# Editing a minibinder against a dynein light chain

The target is the 18 kDa light chain of flagellar outer arm dynein from Chlamydomonas reinhardtii.

Target sequence: MAAKVDIFAANLPNLTDEEMDMCRKAFAMFDKDGSGTIDTKELRTALSALGQNPTEEDMFVMISQVDQDGSRCIEFKEFVRVIQINKQMSAKDADEADTLDAFVALGGNLDKTGRILVDKLRSICEEFELTVNVDRLVKDADRDLNGFLSYDEFRALLS

Starting binder: SSPAMRRAMIAKRMEELQIALLKVAGKLVLKKEAGVGENDPEVKALKKELEELKAEFKRVKAMQ

Predicted starting complex, target first:
Amino acid sequence: MAAKVDIFAANLPNLTDEEMDMCRKAFAMFDKDGSGTIDTKELRTALSALGQNPTEEDMFVMISQVDQDGSRCIEFKEFVRVIQINKQMSAKDADEADTLDAFVALGGNLDKTGRILVDKLRSICEEFELTVNVDRLVKDADRDLNGFLSYDEFRALLS
Amino acid sequence: SSPAMRRAMIAKRMEELQIALLKVAGKLVLKKEAGVGENDPEVKALKKELEELKAEFKRVKAMQ
């Protein structure tokens, strides 16, 4: 968990052409001397211009990875990778909230206690005519004890 | 990209859609159990989202 901010990761989400154009505009606003770099002190402000709000801890880790030589300069490619990391982190947080909402909707508790019935999943799929293979999903989780799923089993099922 | 990579991407997208389908259907069940009528704007929006997700799932499944 401590190293989830990694600007050199290979599997970051792609940016759309519109997102890339916004990155170029934001970077140019802070590249006042046209050097092709921005100061690490301006990184949070540049990210805020793009609607991102990483924690102070995330900022520290990102700056330490970008500024390994102490130059305090961030190139455009590094700036784009920081944006990609924040996009990935935001998507992950939204997925967890959606998973908890589904758990509660299926009979679990908001504090992640309780269990949901596999038969309830099956009934919902039939009622709404969903093309979801419940038996395959439950088998993949390999945690179906007595036809119930805990939050952790449900989350593993859905990941 | 390779055919194996394409198949993996399609499978991942299908799982994401299955999760989304279950989440929306669950929310509809909660509204029904709370006695919320079918004319409620939230229920209508959820039903619309459900149908859009079902259509998208069919499209992705056809790409296999």

Every structure and every effect on binding described here is computed rather than measured.

## Round 1

Is predicted binding gained or reduced with p.Leu28Met/p.Val29Asp?

Gained, by a wide margin, and this variant becomes the incumbent, the design to beat. In the binder's first helix, Leu28 rests against target Phe128, and Val29 against target Ile124 and Phe128. After the edits the binder shifts, leaving Met28 without a lasting partner and Asp29 against target Lys120. Binder Lys12 also gains a salt bridge to target Asp95. A carboxylate beside a lysine plausibly helps, though neither edit is tested alone.

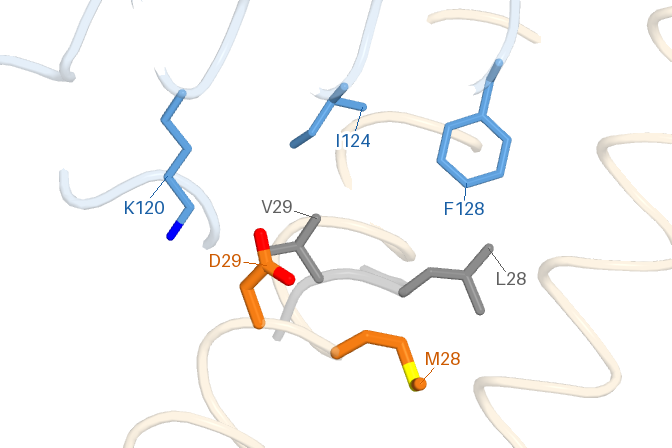
The p.Leu28Met/p.Val29Asp edits, with old side chains in gray, new ones in orange, and target Lys120, Ile124 and Phe128 in blue. Only one of the repeated predictions is pictured each time, with dashes for its possible hydrogen bonds; some don't hold up in repeat predictions, and the text doesn't count them.

## Round 2

Tighter or looser binding after p.Gln18Ser/p.Phe57Asn?

Looser, the prediction says, so the incumbent stays. Binder Gln18, in the first helix, lies against target Leu130 and hydrogen-bonds to both the backbone and side chain of Thr131. The shorter serine loses those bonds and meets target Val132 and Leu137 as the binder shifts. In the second helix, Asn57 bonds to Thr131 but gives up the contact between Phe57 and Leu130. Loosening the hold on this target loop is a likely cost.

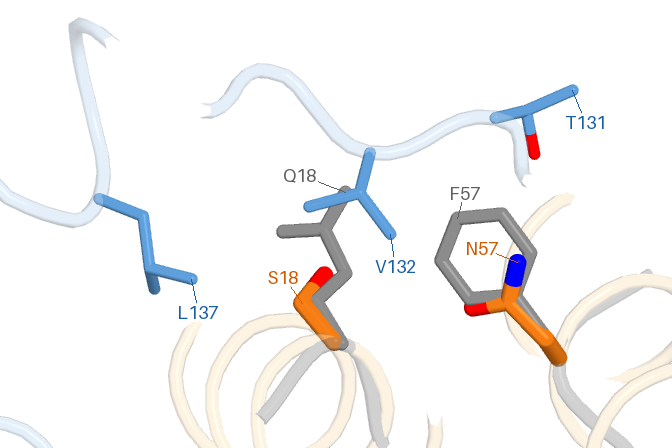
The p.Gln18Ser/p.Phe57Asn edits near target Thr131, Val132 and Leu137, with the old binder laid onto the new pose.

## Round 3

What would you expect if p.Leu21Thr/p.Glu33Trp were applied to the binder?

Expect roughly unchanged binding, and neither edit is kept. Threonine at binder position 21 still reaches target Phe128 and Leu130, as leucine does. Further along the first helix, Trp33 finds no stable partner, and the salt bridge from Glu33 to target Lys120 disappears. That bridge therefore seems dispensable here.

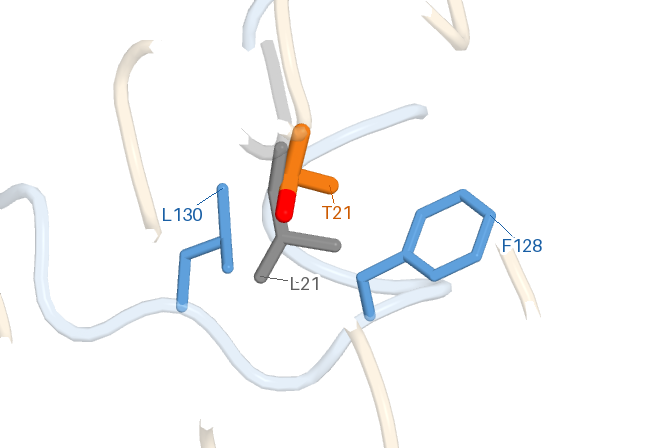
The p.Leu21Thr edit beside target Phe128 and Leu130.

## Round 4

Is modelled binding gained or reduced with p.Glu15Arg/p.Gln18Glu?

Gained, and both edits join the incumbent. Binder Glu15 only grazes the target's last residues, Leu158 and Ser159, whereas Arg15 lies against Leu158 and hydrogen-bonds to its backbone. A long, positive side chain may suit the exposed oxygens at a chain's end. Binder Glu18 preserves glutamine's contacts with target Leu130 and Thr131, hydrogen bonds included. The new contacts belong to position 15, but the credit cannot be divided.

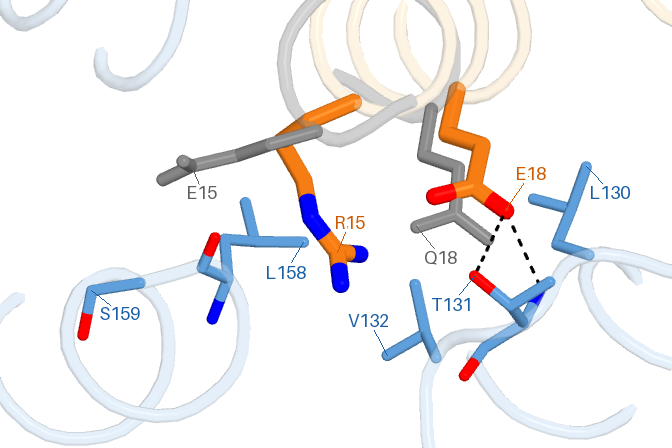
The p.Glu15Arg/p.Gln18Glu edits with target Leu130, Thr131, Leu158 and Ser159.

## Round 5

Is binding predicted to be tighter or looser after p.Leu21Gln/p.Leu22Ile?

Looser, and the pair is dropped. Binder position 21 leaves target Phe128 and, as glutamine, hydrogen-bonds to Thr131. The binder shifts, and its Glu18 loses the bond to that threonine's backbone. Binder Leu22 sits among target Leu121, Ile124, Leu130 and Phe154, while Ile22 reaches Leu121 and Val132. The new glutamine may be competing with Glu18 for the loop.

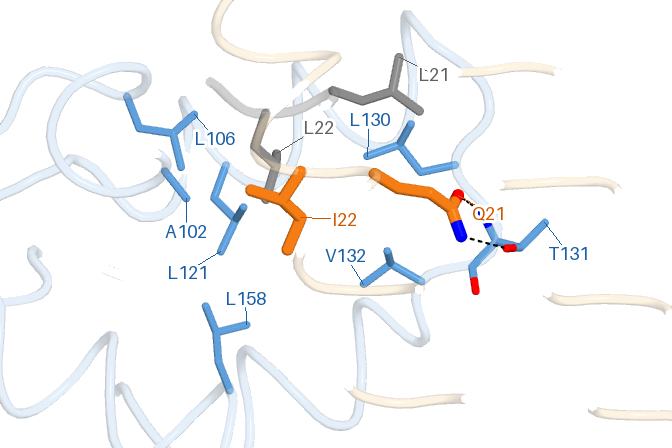
The p.Leu21Gln/p.Leu22Ile edits with target Leu121, Leu130, Thr131 and Val132.

## Round 6

What would you expect from p.Gly26Ile/p.Phe57Lys?

Expect slightly weaker binding, which leaves the incumbent in place. Binder Gly26, in the first helix, hardly meets the target, while Ile26 reaches its Ala102, Leu106, Leu121 and Phe154. At binder position 57, lysine replaces the ring's nonpolar contact with hydrogen bonds to target Leu130 and Thr131. The binder moves, and Glu18 loses its contact with Leu130 and its bond to the Thr131 backbone, perhaps offsetting the added packing.

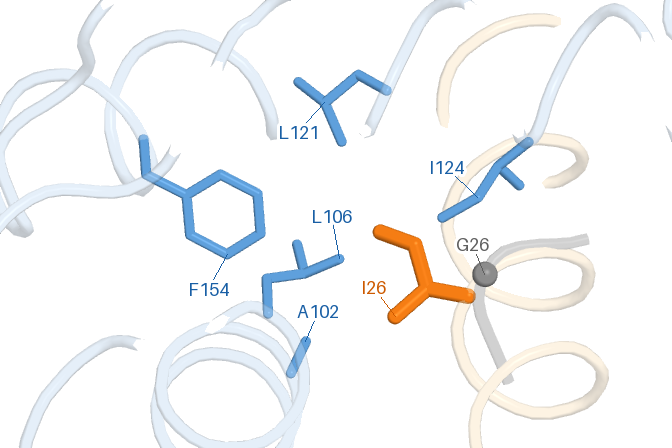
The p.Gly26Ile edit among target Ala102, Leu106, Leu121 and Phe154, with the old binder overlaid on the new pose.

## Round 7

Is predicted binding gained or reduced with p.Ile19Val/p.Leu22Ile?

Gained, slightly, and both edits are carried forward. Binder Val19 keeps isoleucine's contacts with target Asp98 and Leu158. Ile22 retains target Leu121 and Leu130 and exchanges Ile124 and Phe154 for Leu106. These first-helix edits may refine the fit to a hydrophobic surface. Ile22 also appears in round 5, so the loss there probably owes more to Gln21, or to the combination.

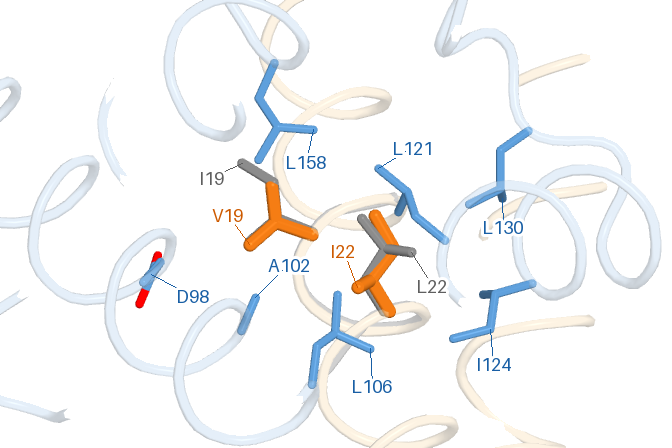
The p.Ile19Val/p.Leu22Ile edits with target Asp98, Leu106, Leu121, Leu130 and Leu158.

## Round 8

Tighter or looser binding after p.Glu33Tyr/p.Lys54Asp?

Far looser in the prediction, so neither is kept. Binder Glu33 now only brushes target Lys120, and Tyr33 forms a hydrogen bond to it. In the second helix, Lys54 lies against target Phe128, whereas Asp54 meets Leu130 in a shifted pose. Lysine's long carbon chain can cover a ring, while aspartate brings charge close to nonpolar surface. Since the binder tolerates Trp33 in round 3, Asp54 is the likelier cause.

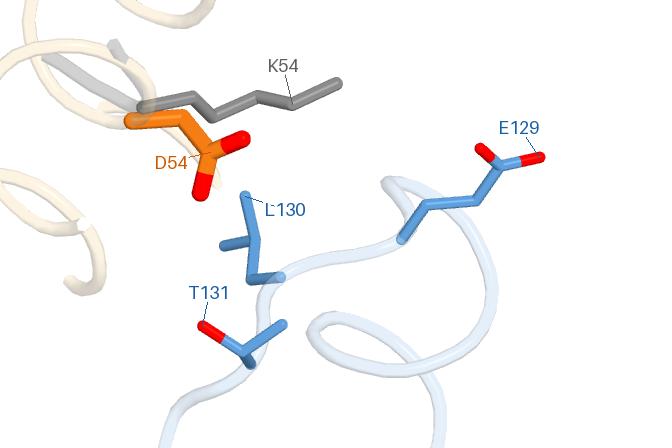
The p.Lys54Asp edit near target Glu129, Leu130 and Thr131, with the old binder laid onto the new pose.

## Round 9

What would you expect if the binder carried p.Ile22Leu/p.Gly26Leu?

Expect about the same binding, with no change of incumbent. The binder docks differently. Its position 22 leaves target Leu106, Leu121 and Leu130 for Leu158, while Leu26 reaches target Ala102, Phe154 and Leu158, which glycine does not. One hydrophobic arrangement seems to substitute for another.

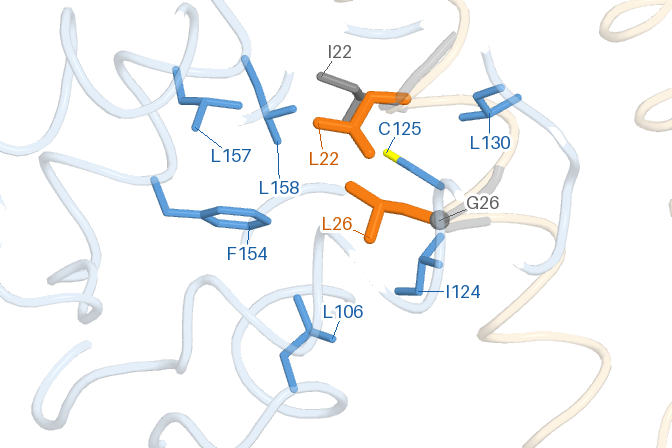
The p.Ile22Leu/p.Gly26Leu edits near target Leu106, Phe154 and Leu158, with the old binder overlaid on the new pose.

## Round 10

Is computed binding gained or reduced with p.Gly26Ser/p.Asp29Val?

Reduced, and the incumbent stands. Binder Ser26 touches target Ala102, and position 29 leaves target Lys120 for Ala105, Ile124 and Phe128. As the binder shifts, its Arg15 stops resting on target Leu158 and its Glu18 parts from Leu130. Either a hydroxyl on nonpolar surface or the loss of the acid near Lys120 could be responsible.

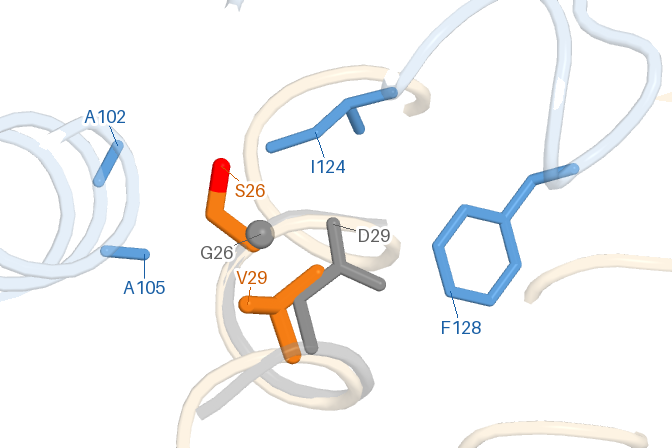
The p.Gly26Ser/p.Asp29Val edits with target Ala102, Ala105, Ile124 and Phe128, the old binder laid onto the new pose.

## Round 11

Tighter or looser predicted binding after p.Asp29Val/p.Phe57Tyr?

Neither, really, and the edits are set aside. Binder Val29 again trades target Lys120 for Ala105, Ile124 and Phe128, and the pose again shifts. The ring at binder position 57 moves from target Leu130 to Val132. Valine at 29 is thus not always costly, although tyrosine could be compensating for it.

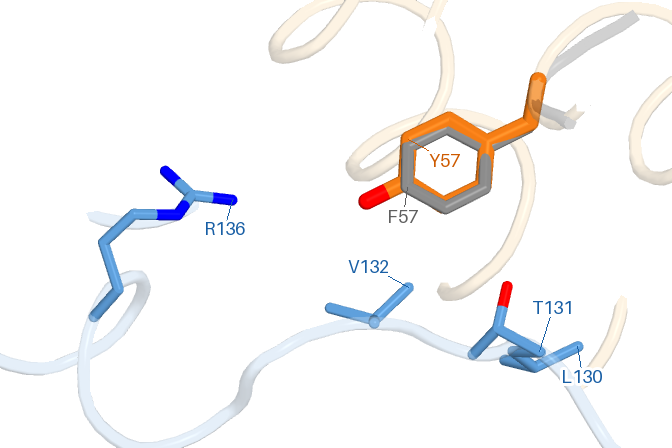
The p.Phe57Tyr edit near target Leu130, Thr131 and Val132, with the old binder overlaid on the new pose.

## Round 12

What would you expect from p.Glu18Gln/p.Asp29Val?

Expect weaker binding, so the incumbent remains. Binder Val29 makes the same exchange of partners as before. In the shifted pose, Gln18 keeps the bond to the backbone of target Thr131, loses the one to its side chain, and touches Val132 in place of Leu130. A poorer grip on the loop may contribute, but the two edits' effects cannot be separated.

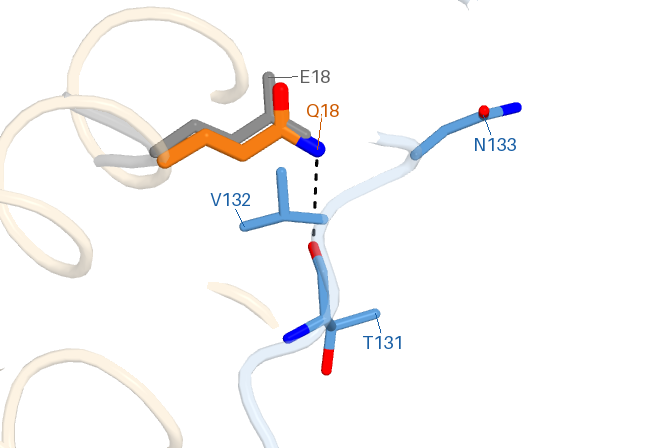
The p.Glu18Gln edit beside target Thr131, Val132 and Asn133, with the old binder laid onto the new pose.

## Round 13

Is predicted binding gained or reduced with p.Val19Leu/p.Ile22Tyr?

Greatly reduced, and both edits are discarded. In the incumbent, Val19 meets target Asp98 and Leu158, and Ile22 nestles among target Leu106, Leu121 and Leu130. The variant cannot be placed reliably on the target, so there are no new contacts to interpret. Crowding is a reasonable guess, particularly from a bulky, polar-tipped tyrosine among leucines.

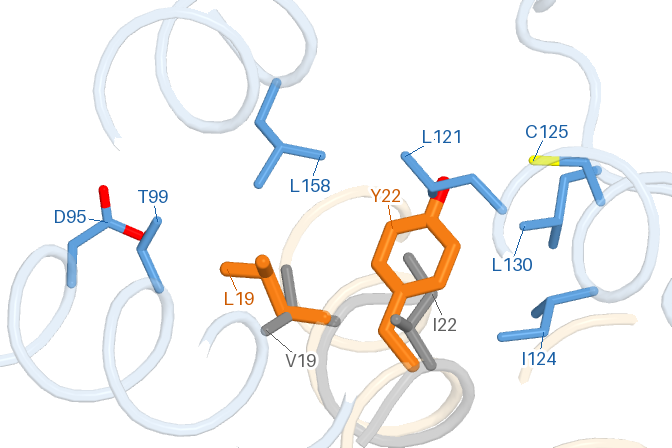
The p.Val19Leu/p.Ile22Tyr edits with target Leu121, Ile124, Leu130 and Leu158.

## Round 14

Tighter or looser binding after p.Arg15Glu/p.Glu18Gln?

Neither, as modelled, and the incumbent keeps Arg15 and Glu18. Binder Glu15 loses the backbone bond to target Leu158, while Gln18 still touches target Leu130 and bonds to the backbone and side chain of Thr131. This undoes round 4 without giving back its gain, which the contacts do not clearly explain. The pair's value may depend on binder positions 19 and 22, which have since changed.

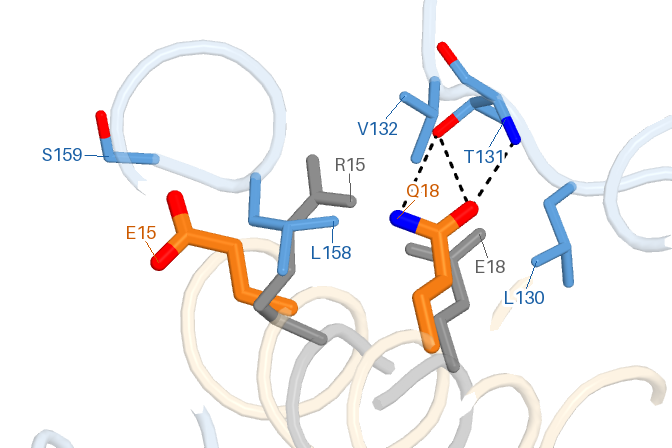
The p.Arg15Glu/p.Glu18Gln edits with target Leu130, Thr131, Leu158 and Ser159.

## Round 15

What would you expect if p.Glu18Gly/p.Lys23Tyr were applied?

Expect much weaker binding, and the incumbent holds. No dependable docking emerges for this variant. Glycine has no side chain to replace the bonds from binder Glu18 to target Thr131, and it tends to destabilize helices. Tyrosine removes the positive charge of binder Lys23, which lies against target Asp101 and Ala102. Either change could account for the loss.

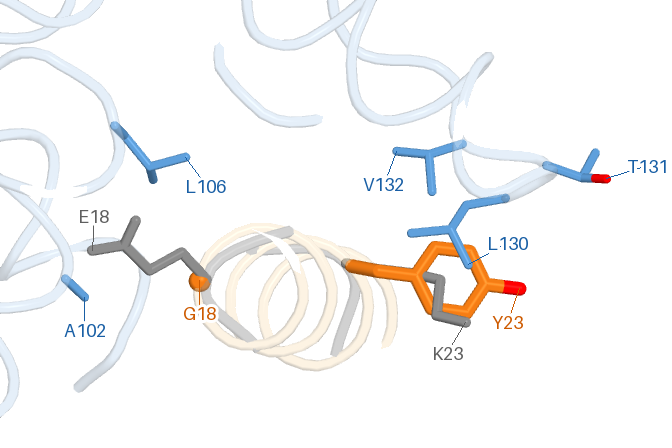
The p.Glu18Gly/p.Lys23Tyr edits near target Ala102, Leu130 and Thr131, with the old binder overlaid on the new pose.

## Round 16

Is modelled binding gained or reduced with p.Gly26Leu/p.Glu33Thr?

Neither; it is about the same, and the edits are not kept. Binder Leu26 reaches target Ala102, Ile124, Phe154 and Leu158, where glycine offers almost no contact. Thr33 loses glutamate's faint touch on target Lys120. As in round 9, leucine at 26 comes with a different docking and no clear advantage.

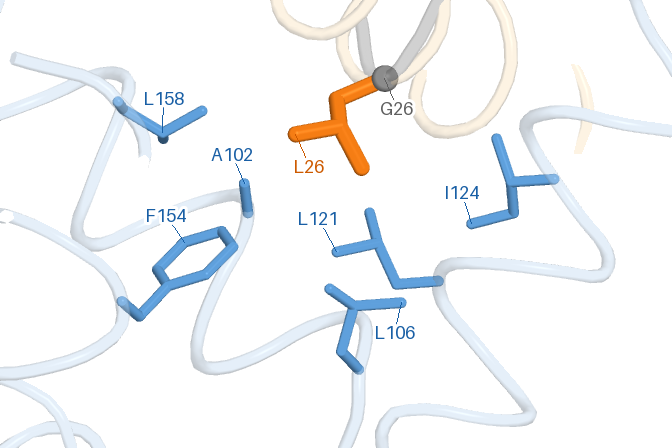
The p.Gly26Leu edit among target Ala102, Ile124, Phe154 and Leu158, with the old binder laid onto the new pose.

## Round 17

Tighter or looser predicted binding after p.Glu18Phe/p.Phe57Trp?

Far looser, so the incumbent stays. Binder Phe18 touches target Cys125, Leu130, Val132, Leu137 and Leu158, but cannot make glutamate's hydrogen bonds to Thr131. Trp57 keeps target Leu130 and adds Val132. Further along, binder Asp29 and Leu30 lose target Lys120 and Ala105, respectively. The extra aromatic bulk apparently cannot make up for the lost bonds and contacts.

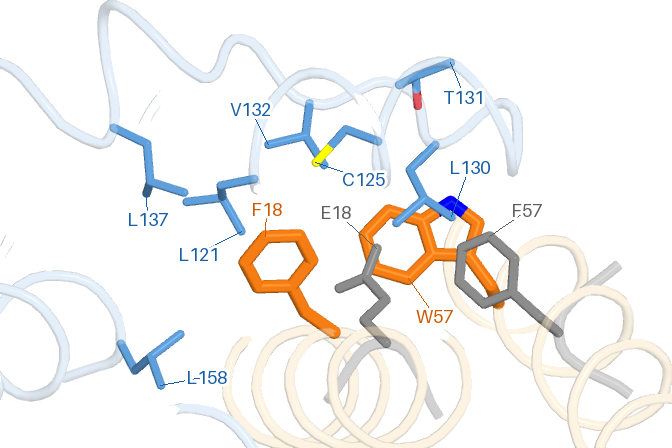
The p.Glu18Phe/p.Phe57Trp edits with target Cys125, Leu130, Thr131, Val132 and Leu137.

## Which design ranks highest?

The incumbent from round 7 does, carrying p.Glu15Arg/p.Gln18Glu/p.Ile19Val/p.Leu22Ile/p.Leu28Met/p.Val29Asp. It is predicted to bind far better than the start, and its interface is modelled with moderate confidence.

Final binder: SSPAMRRAMIAKRMRELEVALIKVAGKMDLKKEAGVGENDPEVKALKKELEELKAEFKRVKAMQ

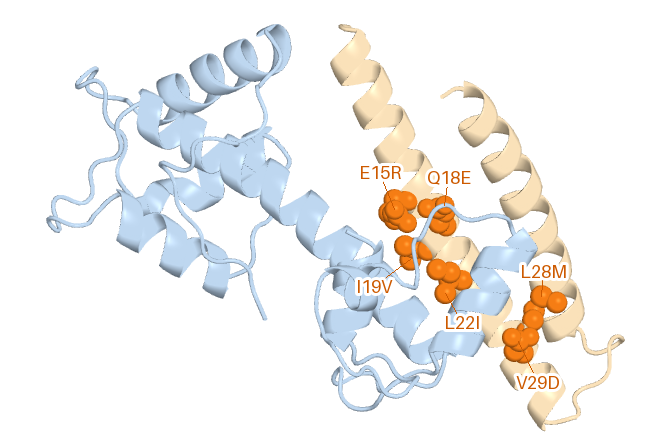
The whole final complex, with the target pale blue, the binder pale orange, and side chains that differ from the start as orange spheres.

## What does this target want from a binder?

The predictions favor a first helix that pairs a polar anchor with compact hydrophobic side chains, though paired edits make each preference an inference. The anchor is glutamate or glutamine at binder position 18, hydrogen-bonded to target Thr131. Binder Val19 meets target Asp98 and Leu158, and Ile22 fits among target Leu106, Leu121 and Leu130.

At the edges, the predictions favor binder Asp29 near target Lys120, together with Met28, and binder Arg15 at target Leu158, although Asp29 and Arg15 are replaceable in some combinations. From the second helix, Lys54 and Phe57 cover target Phe128 and Leu130. Binder position 33 seems permissive, and enlarging Gly26 brings no predicted gain.

The predictions disfavor variants with serine, glycine or phenylalanine at binder position 18, glutamine at 21, tyrosine at 22 or aspartate at 54. They favor preserving the hold on the target's Leu130 and Thr131 over simply adding hydrophobic bulk.